Client: The target is a DPANN-group protein annotated as the cytotoxic translational repressor of a toxin-antitoxin stability system.

Its sequence, possibly a single domain: MRIFFTKTSEKQISKLNLRFQDKILKTLEKFEIGEKVDLKKLKGKSDEYRIRVGGYRVILSIKDKDFLVTDVGKRENIYLIFL

My starting antibody Fv: VH: QVQLVQSGAEVKKPGSSVKVSCKASGYTSSSFAIHWVRQAPGQGLEWMGVIYTFILLDDYNQRFKGRVTITADESTSTAYMELSSLRSEDTAVYYCARAESGVNALAYWGQGTLVTVSS VL: DIVMTQTPLSLSVTPGQPASISCRSSRSVYDPFGNDRLHWYLQKPGQSPQLLIYKATNRDIGVPDRFSGSGSGTDFTLKISRVEAEDVGVYYCSQSYRYPYTFGQGTKLEIK

Here is the predicted structure of the unmutated complex.
Amino acid sequence: MRIFFTKTSEKQISKLNLRFQDKILKTLEKFEIGEKVDLKKLKGKSDEYRIRVGGYRVILSIKDKDFLVTDVGKRENIYLIFL
Amino acid sequence: QVQLVQSGAEVKKPGSSVKVSCKASGYTSSSFAIHWVRQAPGQGLEWMGVIYTFILLDDYNQRFKGRVTITADESTSTAYMELSSLRSEDTAVYYCARAESGVNALAYWGQGTLVTVSS
Amino acid sequence: DIVMTQTPLSLSVTPGQPASISCRSSRSVYDPFGNDRLHWYLQKPGQSPQLLIYKATNRDIGVPDRFSGSGSGTDFTLKISRVEAEDVGVYYCSQSYRYPYTFGQGTKLEIK
């Protein structure tokens, strides 16, 4: 399994302080190798998932058994997108 | 300590199937990915595929797709690799292996299972 | 598939002398996390492969400091500063950048 980033998600991550960037990237590495993370499948979208990292949410979609990180943000902002 | 213990050696006839098991033990193995790698006598290493138990996703090296099936039983922390329609060139040692967080390389390897295919 | 090419395929080394193994990938293995997904394994005679170096430069736990990895992108090197008898075996480079994972052909290290 391999993780890719959209330009949007790269920009969102780069704006976080380095401590949170590191925490998000380390959590995504755990997910990539099959370790358990706080993962939920999003309702109403068959191929979209959310990983919780502290107060942040990482949104992923599946493409050809690879994961594309599409959005990273605080949970209050992410909820507005997926309500 | 993480340990991967594989089933014993097997001798098979051409056209049959083999199923090799790989039991993970030693700590928190509720969710994991198990890779399978083989090595024919005197040859290099060849990645066969992987199974992710957390999201029930598998992926295969295309040269084996159609003949290899990788499964897992999360309740026993055991993965299985089944290779069908065996040929003499499938004679090899079959390894299971697991990555480690932060390393992202195959850090843990089983002891290997010799599968001999002969008439 | 990413092709991993090792050179040389065989080394014969006098104990205490250095050794160097080259690995070239057919495409970059530099990932979005800022790491080269290039790893080195040693398979000692009769044993399973064991991880030596991960992400191009990092020694695994318990690996002696006479082993070092370098390189980036497509060109990588494993060096042994002083070869010992216990270093005999076959060395493989491998990429974990894309499935299928692929290995170099192996480099057999022998003692003269």
């Amino acid at each position: 399994m391999r993780i890719f980033f959209t330009k949007t998600s790269e920009k969102q991550i780069s704006k976080l302080n380095l401590r949170f960037q590191d925490k998000i990237l380390k959590t995504l590495e755990k997910f990539e190798i099959g370790e358990k993370v706080d993962l939920k499948k999003l309702k109403g979208k068959s191929d979209e998932y959310r990983i919780r990292v502290g107060g942040y949410r990482v949104i992923l979609s599946i493409k050809d058994k690879d994961f594309l990180v599409t959005d990273v943000g605080k949970r209050e902002n992410i909820y507005l997108i997926f309500l | 300590q993480v340990q991967l213990v594989q089933s014993g050696a097997e001798v098979k006839k051409p056209g049959s199937s083999v199923k090799v098991s790989c039991k993970a033990s030693g700590y928190t193995s509720s969710s994991f990915a198990i890779h399978w790698v083989r090595q024919a006598p005197g040859q290099g290493l060849e990645w066969m595929g992987v199974i992710y138990t957390f999201i029930l996703l598998d992926d295969y090296n295309q040269r084996f797709k159609g003949r290899v099936t990788i499964t897992a039983d999360e309740s026993t922390s055991t993965a299985y690799m089944e290779l069908s329609s065996l040929r003499s060139e499938d004679t090899a040692v079959y390894y299971c292996a697991r990555a480690e967080s932060g390393v992202n390389a195959l850090a843990y390897w089983g002891q290997g299972t010799l599968v001999t295919v002969s008439s | 598939d990413i092709v991993m090419t090792q050179t040389p395929l065989s080394l014969s080394v006098t104990p205490g002398q250095p050794a160097s193994i080259s690995c070239r990938s057919s495409r970059s293995v530099y990932d979005p996390f800022g790491n080269d997904r290039l790893h080195w394994y040693l398979q000692k005679p009769g044993q399973s492969p064991q991880l030596l170096i991960y992400k191009a430069t990092n020694r695994d736990i318990g690996v002696p400091d006479r082993f070092s990895g370098s390189g980036s992108g497509t060109d990588f090197t494993l060096k042994i500063s002083r070869v010992e008898a216990e270093d005999v075996g076959v060395y493989y480079c491998s990429q974990s950048y894309r499935y299928p994972y692929t290995f170099g052909q192996g480099t057999k290290l022998e003692i003269k």

Where is the site?

Consultant: It covers the target's N-terminus (M1 to F5), a helix (L25 to I33), the following stretch (G34 to L39), and K65 and F67. Numbering is sequential along each chain, not by an antibody scheme. All structures and binding effects here are computed, not measured.

Client: What does light-chain Y99Q do?

Consultant: The calculation is indifferent. Tyrosine packs against target M1 and hydrogen-bonds to its backbone, while glutamine only grazes it, so those contacts seem dispensable. The baseline, our best design so far, stays.

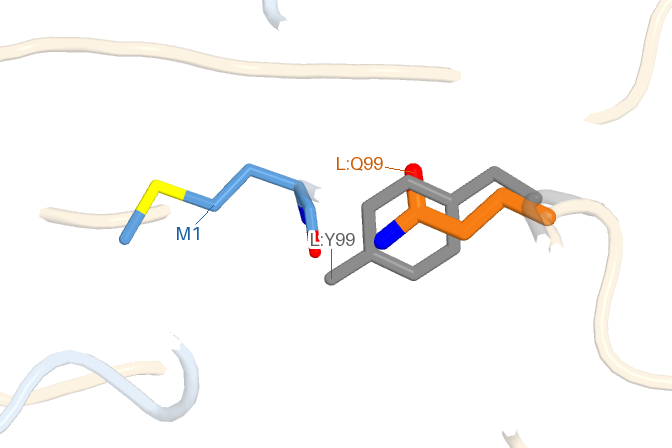
Light-chain Y99Q beside target M1, with the old side chain gray, the new orange and target residues blue. Each close-up shows one of several predicted models, with close polar atoms joined by dashes; some don't hold up in repeat predictions, and the text doesn't count them.

Client: And light-chain Y97F?

Consultant: It comes out about level and is not kept. Phenylalanine retains the backbone hydrogen bond to target R2 but loses the side-chain bond and packing, apparently at little cost.

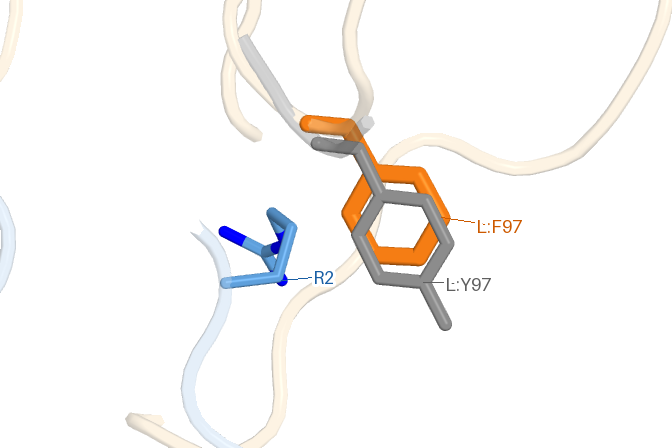
Light-chain Y97F beside target R2.

Client: Heavy-chain F32S with light-chain Y97L and R98E?

Consultant: The calculation strongly favors this mutant, which becomes the baseline. Light-chain E98 replaces a like-charge encounter with a salt bridge to target R2, and L97 still packs there. Heavy-chain S32 makes only faint contact, but neighboring A33 gains a backbone bond to target I33. Charge matching is a plausible reason, though no swap is isolated.

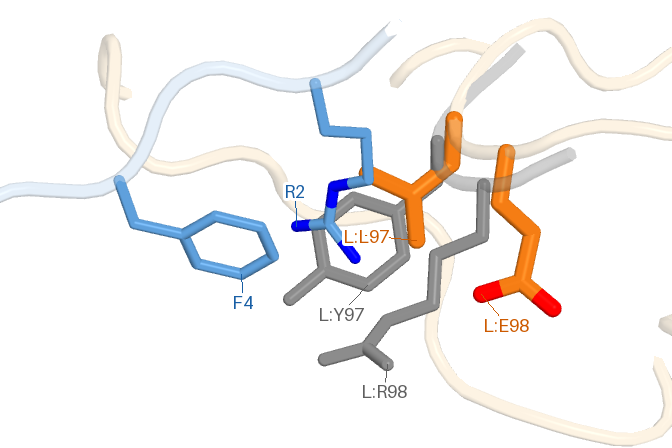
Light-chain Y97L and R98E near target R2 and F4.

Client: Heavy-chain L57R and G102S with light-chain F33W?

Consultant: Strongly disfavored, with no reliable binding mode predicted. Light-chain F33 normally nestles among target I3, F5, L25, L28 and E29, where tryptophan may be too large. Heavy-chain R57 could also repel target K65.

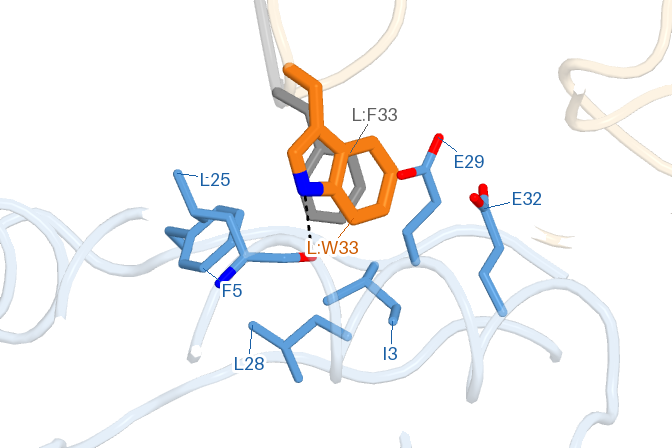
Light-chain F33W with target I3, F5, L25, L28, E29 and E32.

Client: Heavy-chain S31K, Y52F and I55L?

Consultant: The calculation disfavors them. Without a hydroxyl, heavy-chain F52 keeps its packing but loses hydrogen bonds to the backbone of target M1 and E32. Heavy-chain L55 shifts from target F67 to M1 and F31, and K31 contributes little contact. The blame cannot be divided.

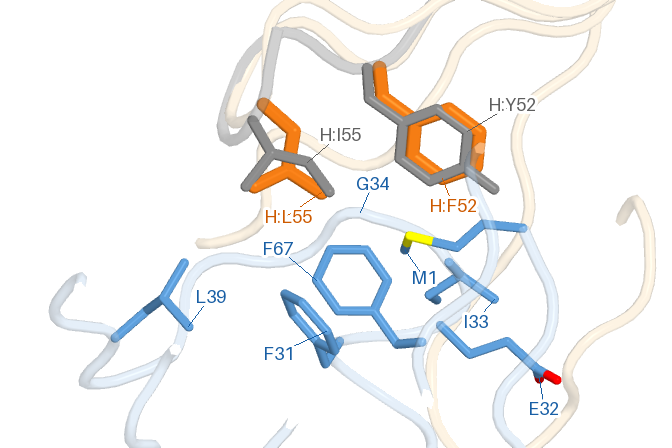
Heavy-chain Y52F and I55L near target M1, F31, E32, I33 and G34.

Client: Heavy-chain Y52V, S101T and N104R?

Consultant: This mutant is heavily disfavored. Valine hardly reaches target G34, threonine loses the backbone bond to target E35, and arginine lies against target E32 without asparagine's hydrogen bond. Together they may loosen the hold on the helix end.

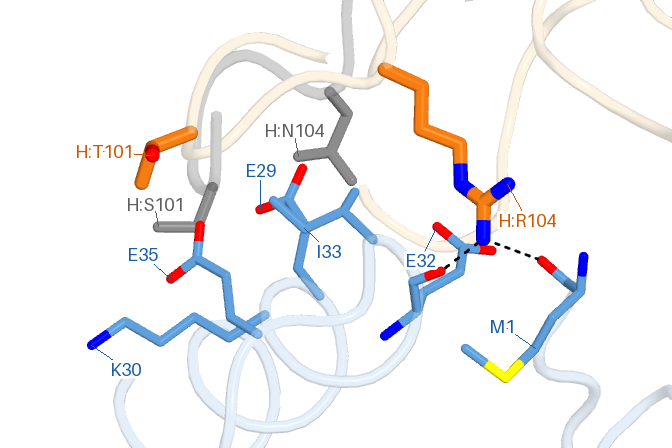
Heavy-chain N104R and S101T near target E32, I33 and E35.

Client: Heavy-chain A33F, F54G and D59E?

Consultant: Strongly disfavored again, and the antibody finds no dependable placement. Glycine removes the ring resting on target F31 and E35 to L39, while phenylalanine may crowd the backbone bond to target I33.

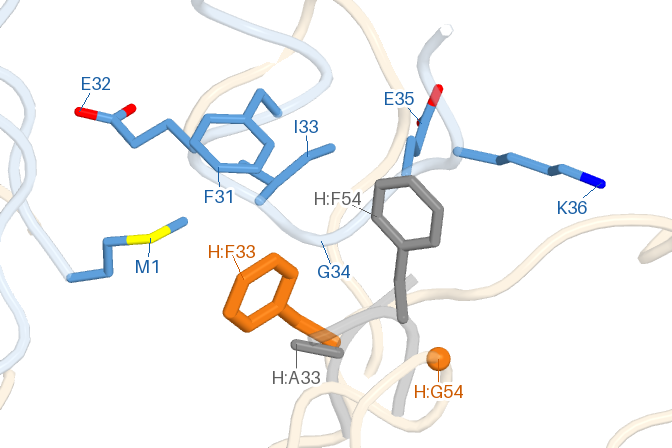
Heavy-chain A33F and F54G laid onto the earlier pose, near target F31, I33 and K36.

Client: Heavy-chain L57V and D58N with light-chain P32F?

Consultant: The calculation disfavors these by a wide margin. Both heavy-chain positions let go of target K65, losing packing, a backbone bond and a salt bridge. Light-chain F32 reaches beyond target F5 to E10 and L25, but its neighbor F33 loses target I3.

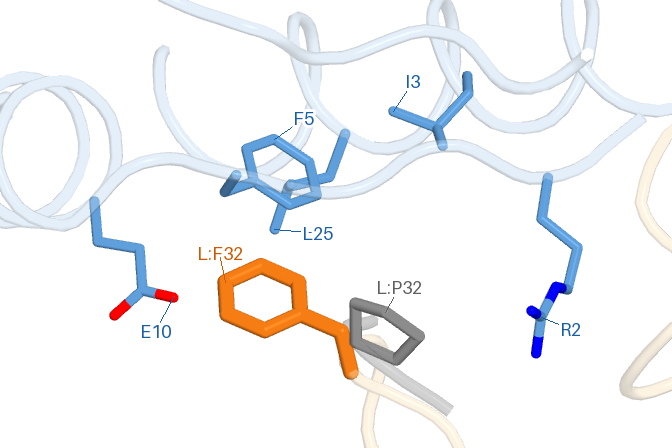
Light-chain P32F with target I3, F5, E10 and L25.

Client: Heavy-chain A33S, S101R and N104Y?

Consultant: They are sharply disfavored, leaving the pose uncertain. The original small residues hydrogen-bond to target I33, E35 and E32, respectively. Arginine and tyrosine may not fit so close to the helix end.

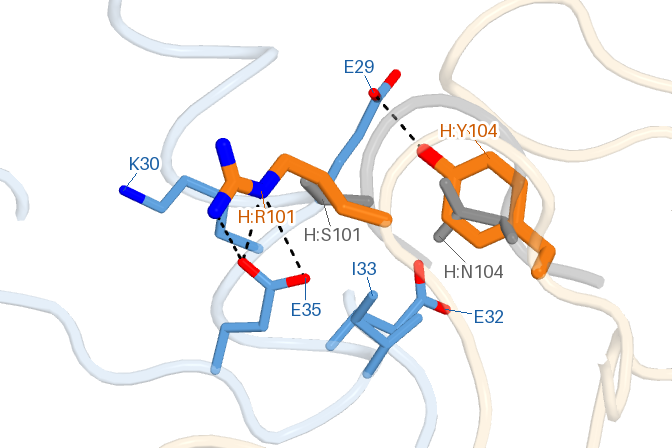
Heavy-chain S101R and N104Y near target E32, I33 and E35.

Client: Heavy-chain Y52I alone?

Consultant: It is favored and becomes the baseline. Isoleucine keeps only the packing on target M1, and two backbone bonds elsewhere disappear, but heavy-chain S31 and S32 gain hydrogen bonds to the backbone of target I33 and G34. Removing the ring may let their loop settle closer. Smallness alone is no guarantee, given the valine mutant.

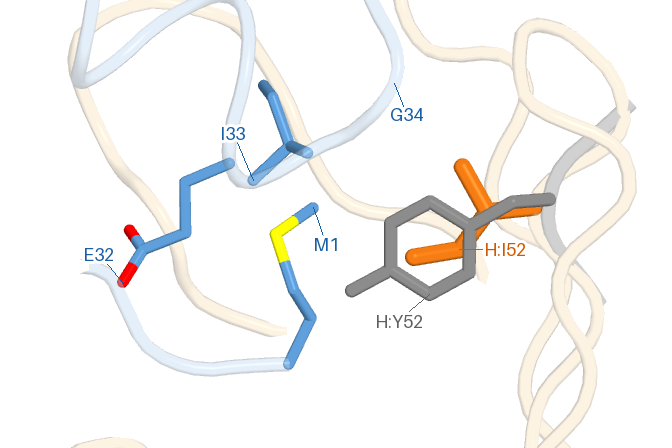
Heavy-chain Y52I with target M1, E32, I33 and G34.

Client: Heavy-chain A99V?

Consultant: The calculation sees no real difference, so alanine stays. Either residue packs against target I33, while heavy-chain N104 merely rearranges its hydrogen bonds.

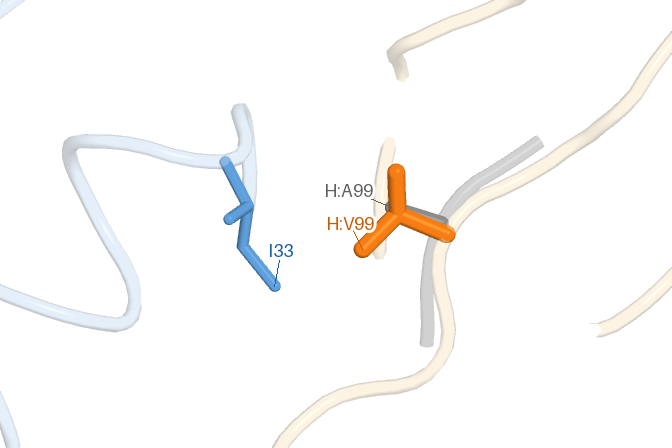
Heavy-chain A99V beside target I33.

Client: Heavy-chain N104P with light-chain P32V and N35S?

Consultant: The calculation favors this mutant, and all three swaps carry forward. Proline and serine give up hydrogen bonds to target E29, proline also one to E32, and valine preserves packing on target F5. Heavy-chain G102 gains a backbone bond to target E35. The contacts don't clearly explain the gain, though proline might stiffen its loop.

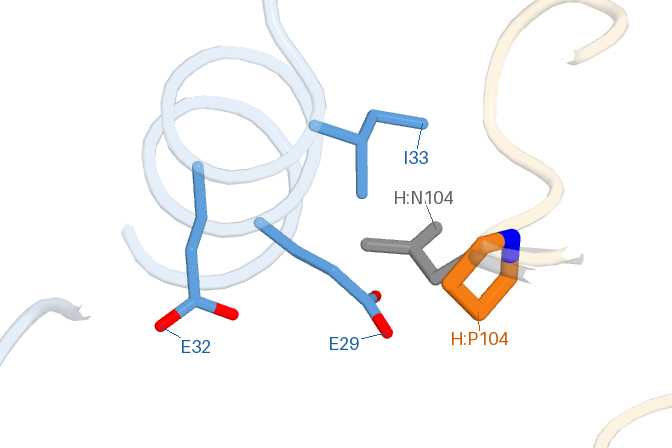
Heavy-chain N104P near target E29, E32 and I33.

Client: Heavy-chain A33N and P104F with light-chain F33V?

Consultant: These are strongly disfavored. Both heavy-chain swaps add contact around target I33, but valine retains only a brush with target L25 where phenylalanine covered a broad patch. That lost hydrophobic packing is a likely cause.

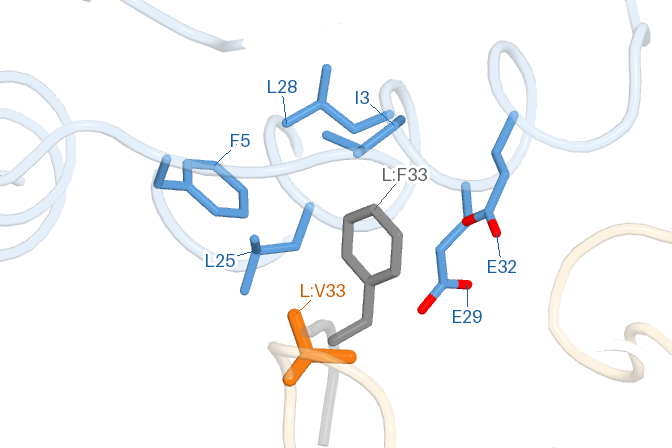
Light-chain F33V with target I3, F5, L25, L28, E29 and E32.

Client: Heavy-chain F54Y and I55V with light-chain L97Y?

Consultant: The calculation disfavors the set. The tyrosines add hydrogen bonds to target V37's backbone and to R2, respectively, yet packing on V37 goes, and heavy-chain V55 and light-chain Y99 both lose target M1. The new bonds seem not to repay that.

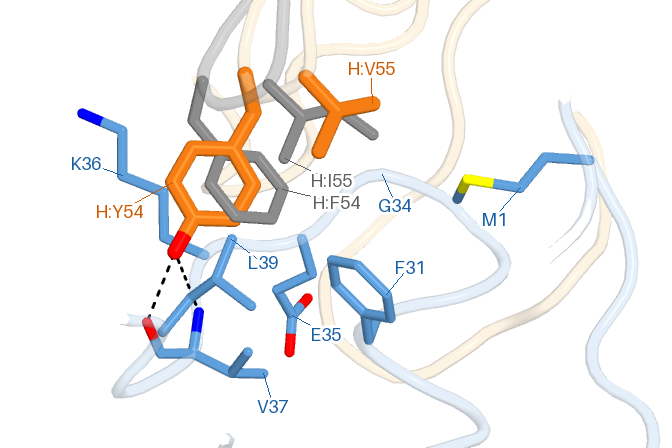
Heavy-chain F54Y and I55V near target M1, F31, V37 and L39.

Client: Heavy-chain S31K and D59W with light-chain F33K?

Consultant: Heavily disfavored. Light-chain K33 forms a salt bridge with target E32 but leaves I3 and brings charge to a greasy patch. Heavy-chain W59 packs on target K65 and K31 remains peripheral, while S32 loses its bonds to target G34.

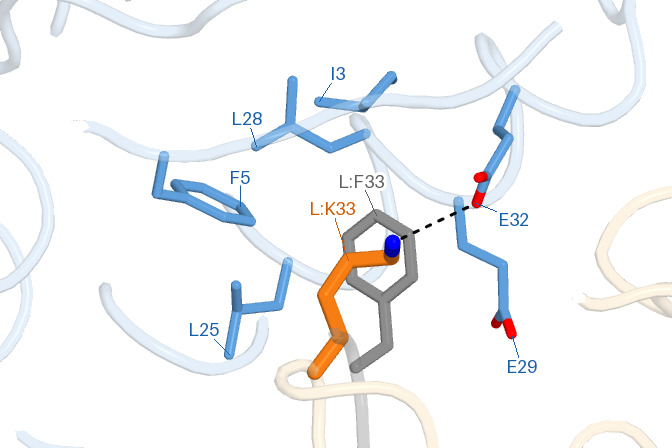
Light-chain F33K with target I3, F5, L25, L28, E29 and E32.

Client: Light-chain V32P, S35D and E98R?

Consultant: This mutant is disfavored. Proline still packs on target F5, but aspartate sits near target E29, and arginine turns the salt bridge with target R2 into a like-charge pairing. Repulsion at either spot could account for it.

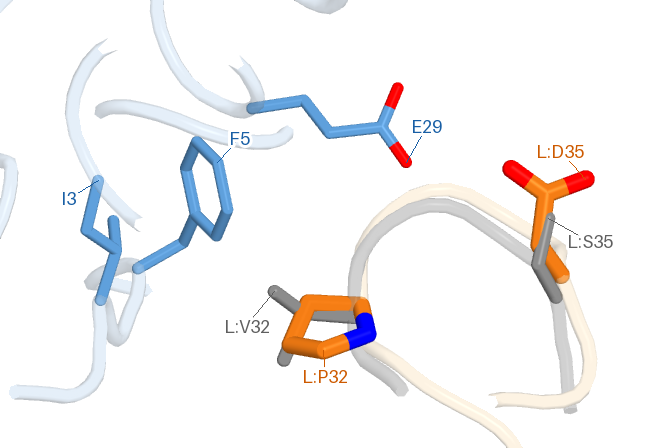
Light-chain V32P and S35D near target I3, F5 and E29.

Client: Heavy-chain I52V and S101L with light-chain F33A?

Consultant: The calculation strongly disfavors them and yields no trustworthy pose. Valine shortens the side chain against target M1, leucine cannot make serine's hydrogen bond to target E35, and alanine presumably leaves the hydrophobic patch bare.

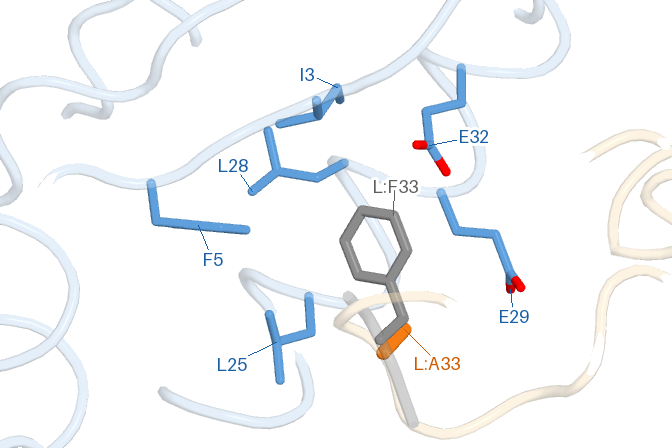
Light-chain F33A with target I3, F5, L25, L28, E29 and E32.

Client: Heavy-chain F54L and P104E with light-chain R37Q?

Consultant: They are disfavored by a large margin, with no settled complex predicted. Leucine replaces the ring against target F31 and V37, glutamate adds negative charge near target E29, and glutamine cannot keep the salt bridge to target E32. Any could contribute.

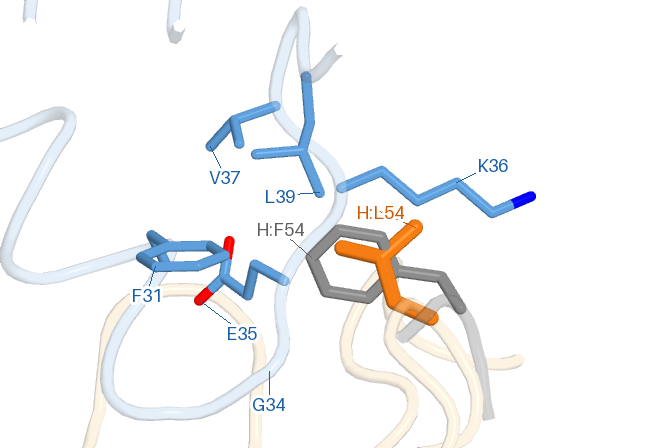
Heavy-chain F54L near target F31, K36, V37 and L39.

Client: Which design is best overall?

Consultant: The one carrying heavy-chain F32S, Y52I and N104P with light-chain P32V, N35S, Y97L and R98E. The calculation strongly favors it over the start and models its interface confidently.

Its sequence: VH: QVQLVQSGAEVKKPGSSVKVSCKASGYTSSSSAIHWVRQAPGQGLEWMGVIITFILLDDYNQRFKGRVTITADESTSTAYMELSSLRSEDTAVYYCARAESGVPALAYWGQGTLVTVSS VL: DIVMTQTPLSLSVTPGQPASISCRSSRSVYDVFGSDRLHWYLQKPGQSPQLLIYKATNRDIGVPDRFSGSGSGTDFTLKISRVEAEDVGVYYCSQSLEYPYTFGQGTKLEIK

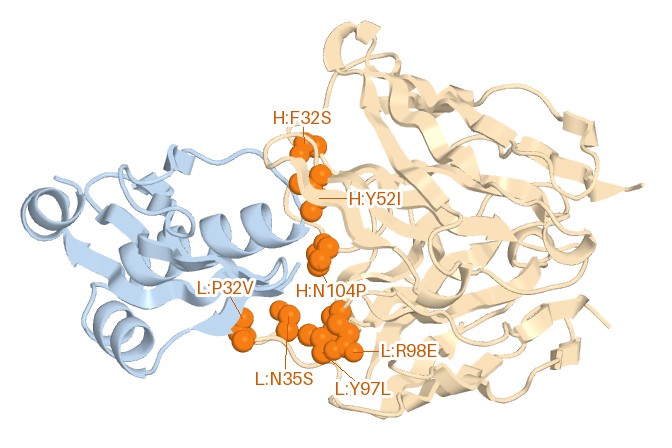
The final complex, target pale blue and antibody pale orange, with changed side chains as orange spheres.

Client: So what does this target want?

Consultant: The predictions favor phenylalanine on two largely hydrophobic patches: light-chain F33 on target I3, F5, L25 and L28, and heavy-chain F54 on target F31, V37 and L39. Every mutant replacing either fares worse, though always alongside other swaps.

They also favor isoleucine at heavy-chain 52 against target M1, and small heavy-chain residues, S32, S101 and G102, bonding to target G34 and E35. Charges are best matched: light-chain E98 with target R2, R37 with target E32, and K55 with target E29. Heavy-chain L57 and D58 hold target K65.

Avoid bulky additions at the helix end, new like-charge pairs, and trading hydrophobic packing for extra polar bonds.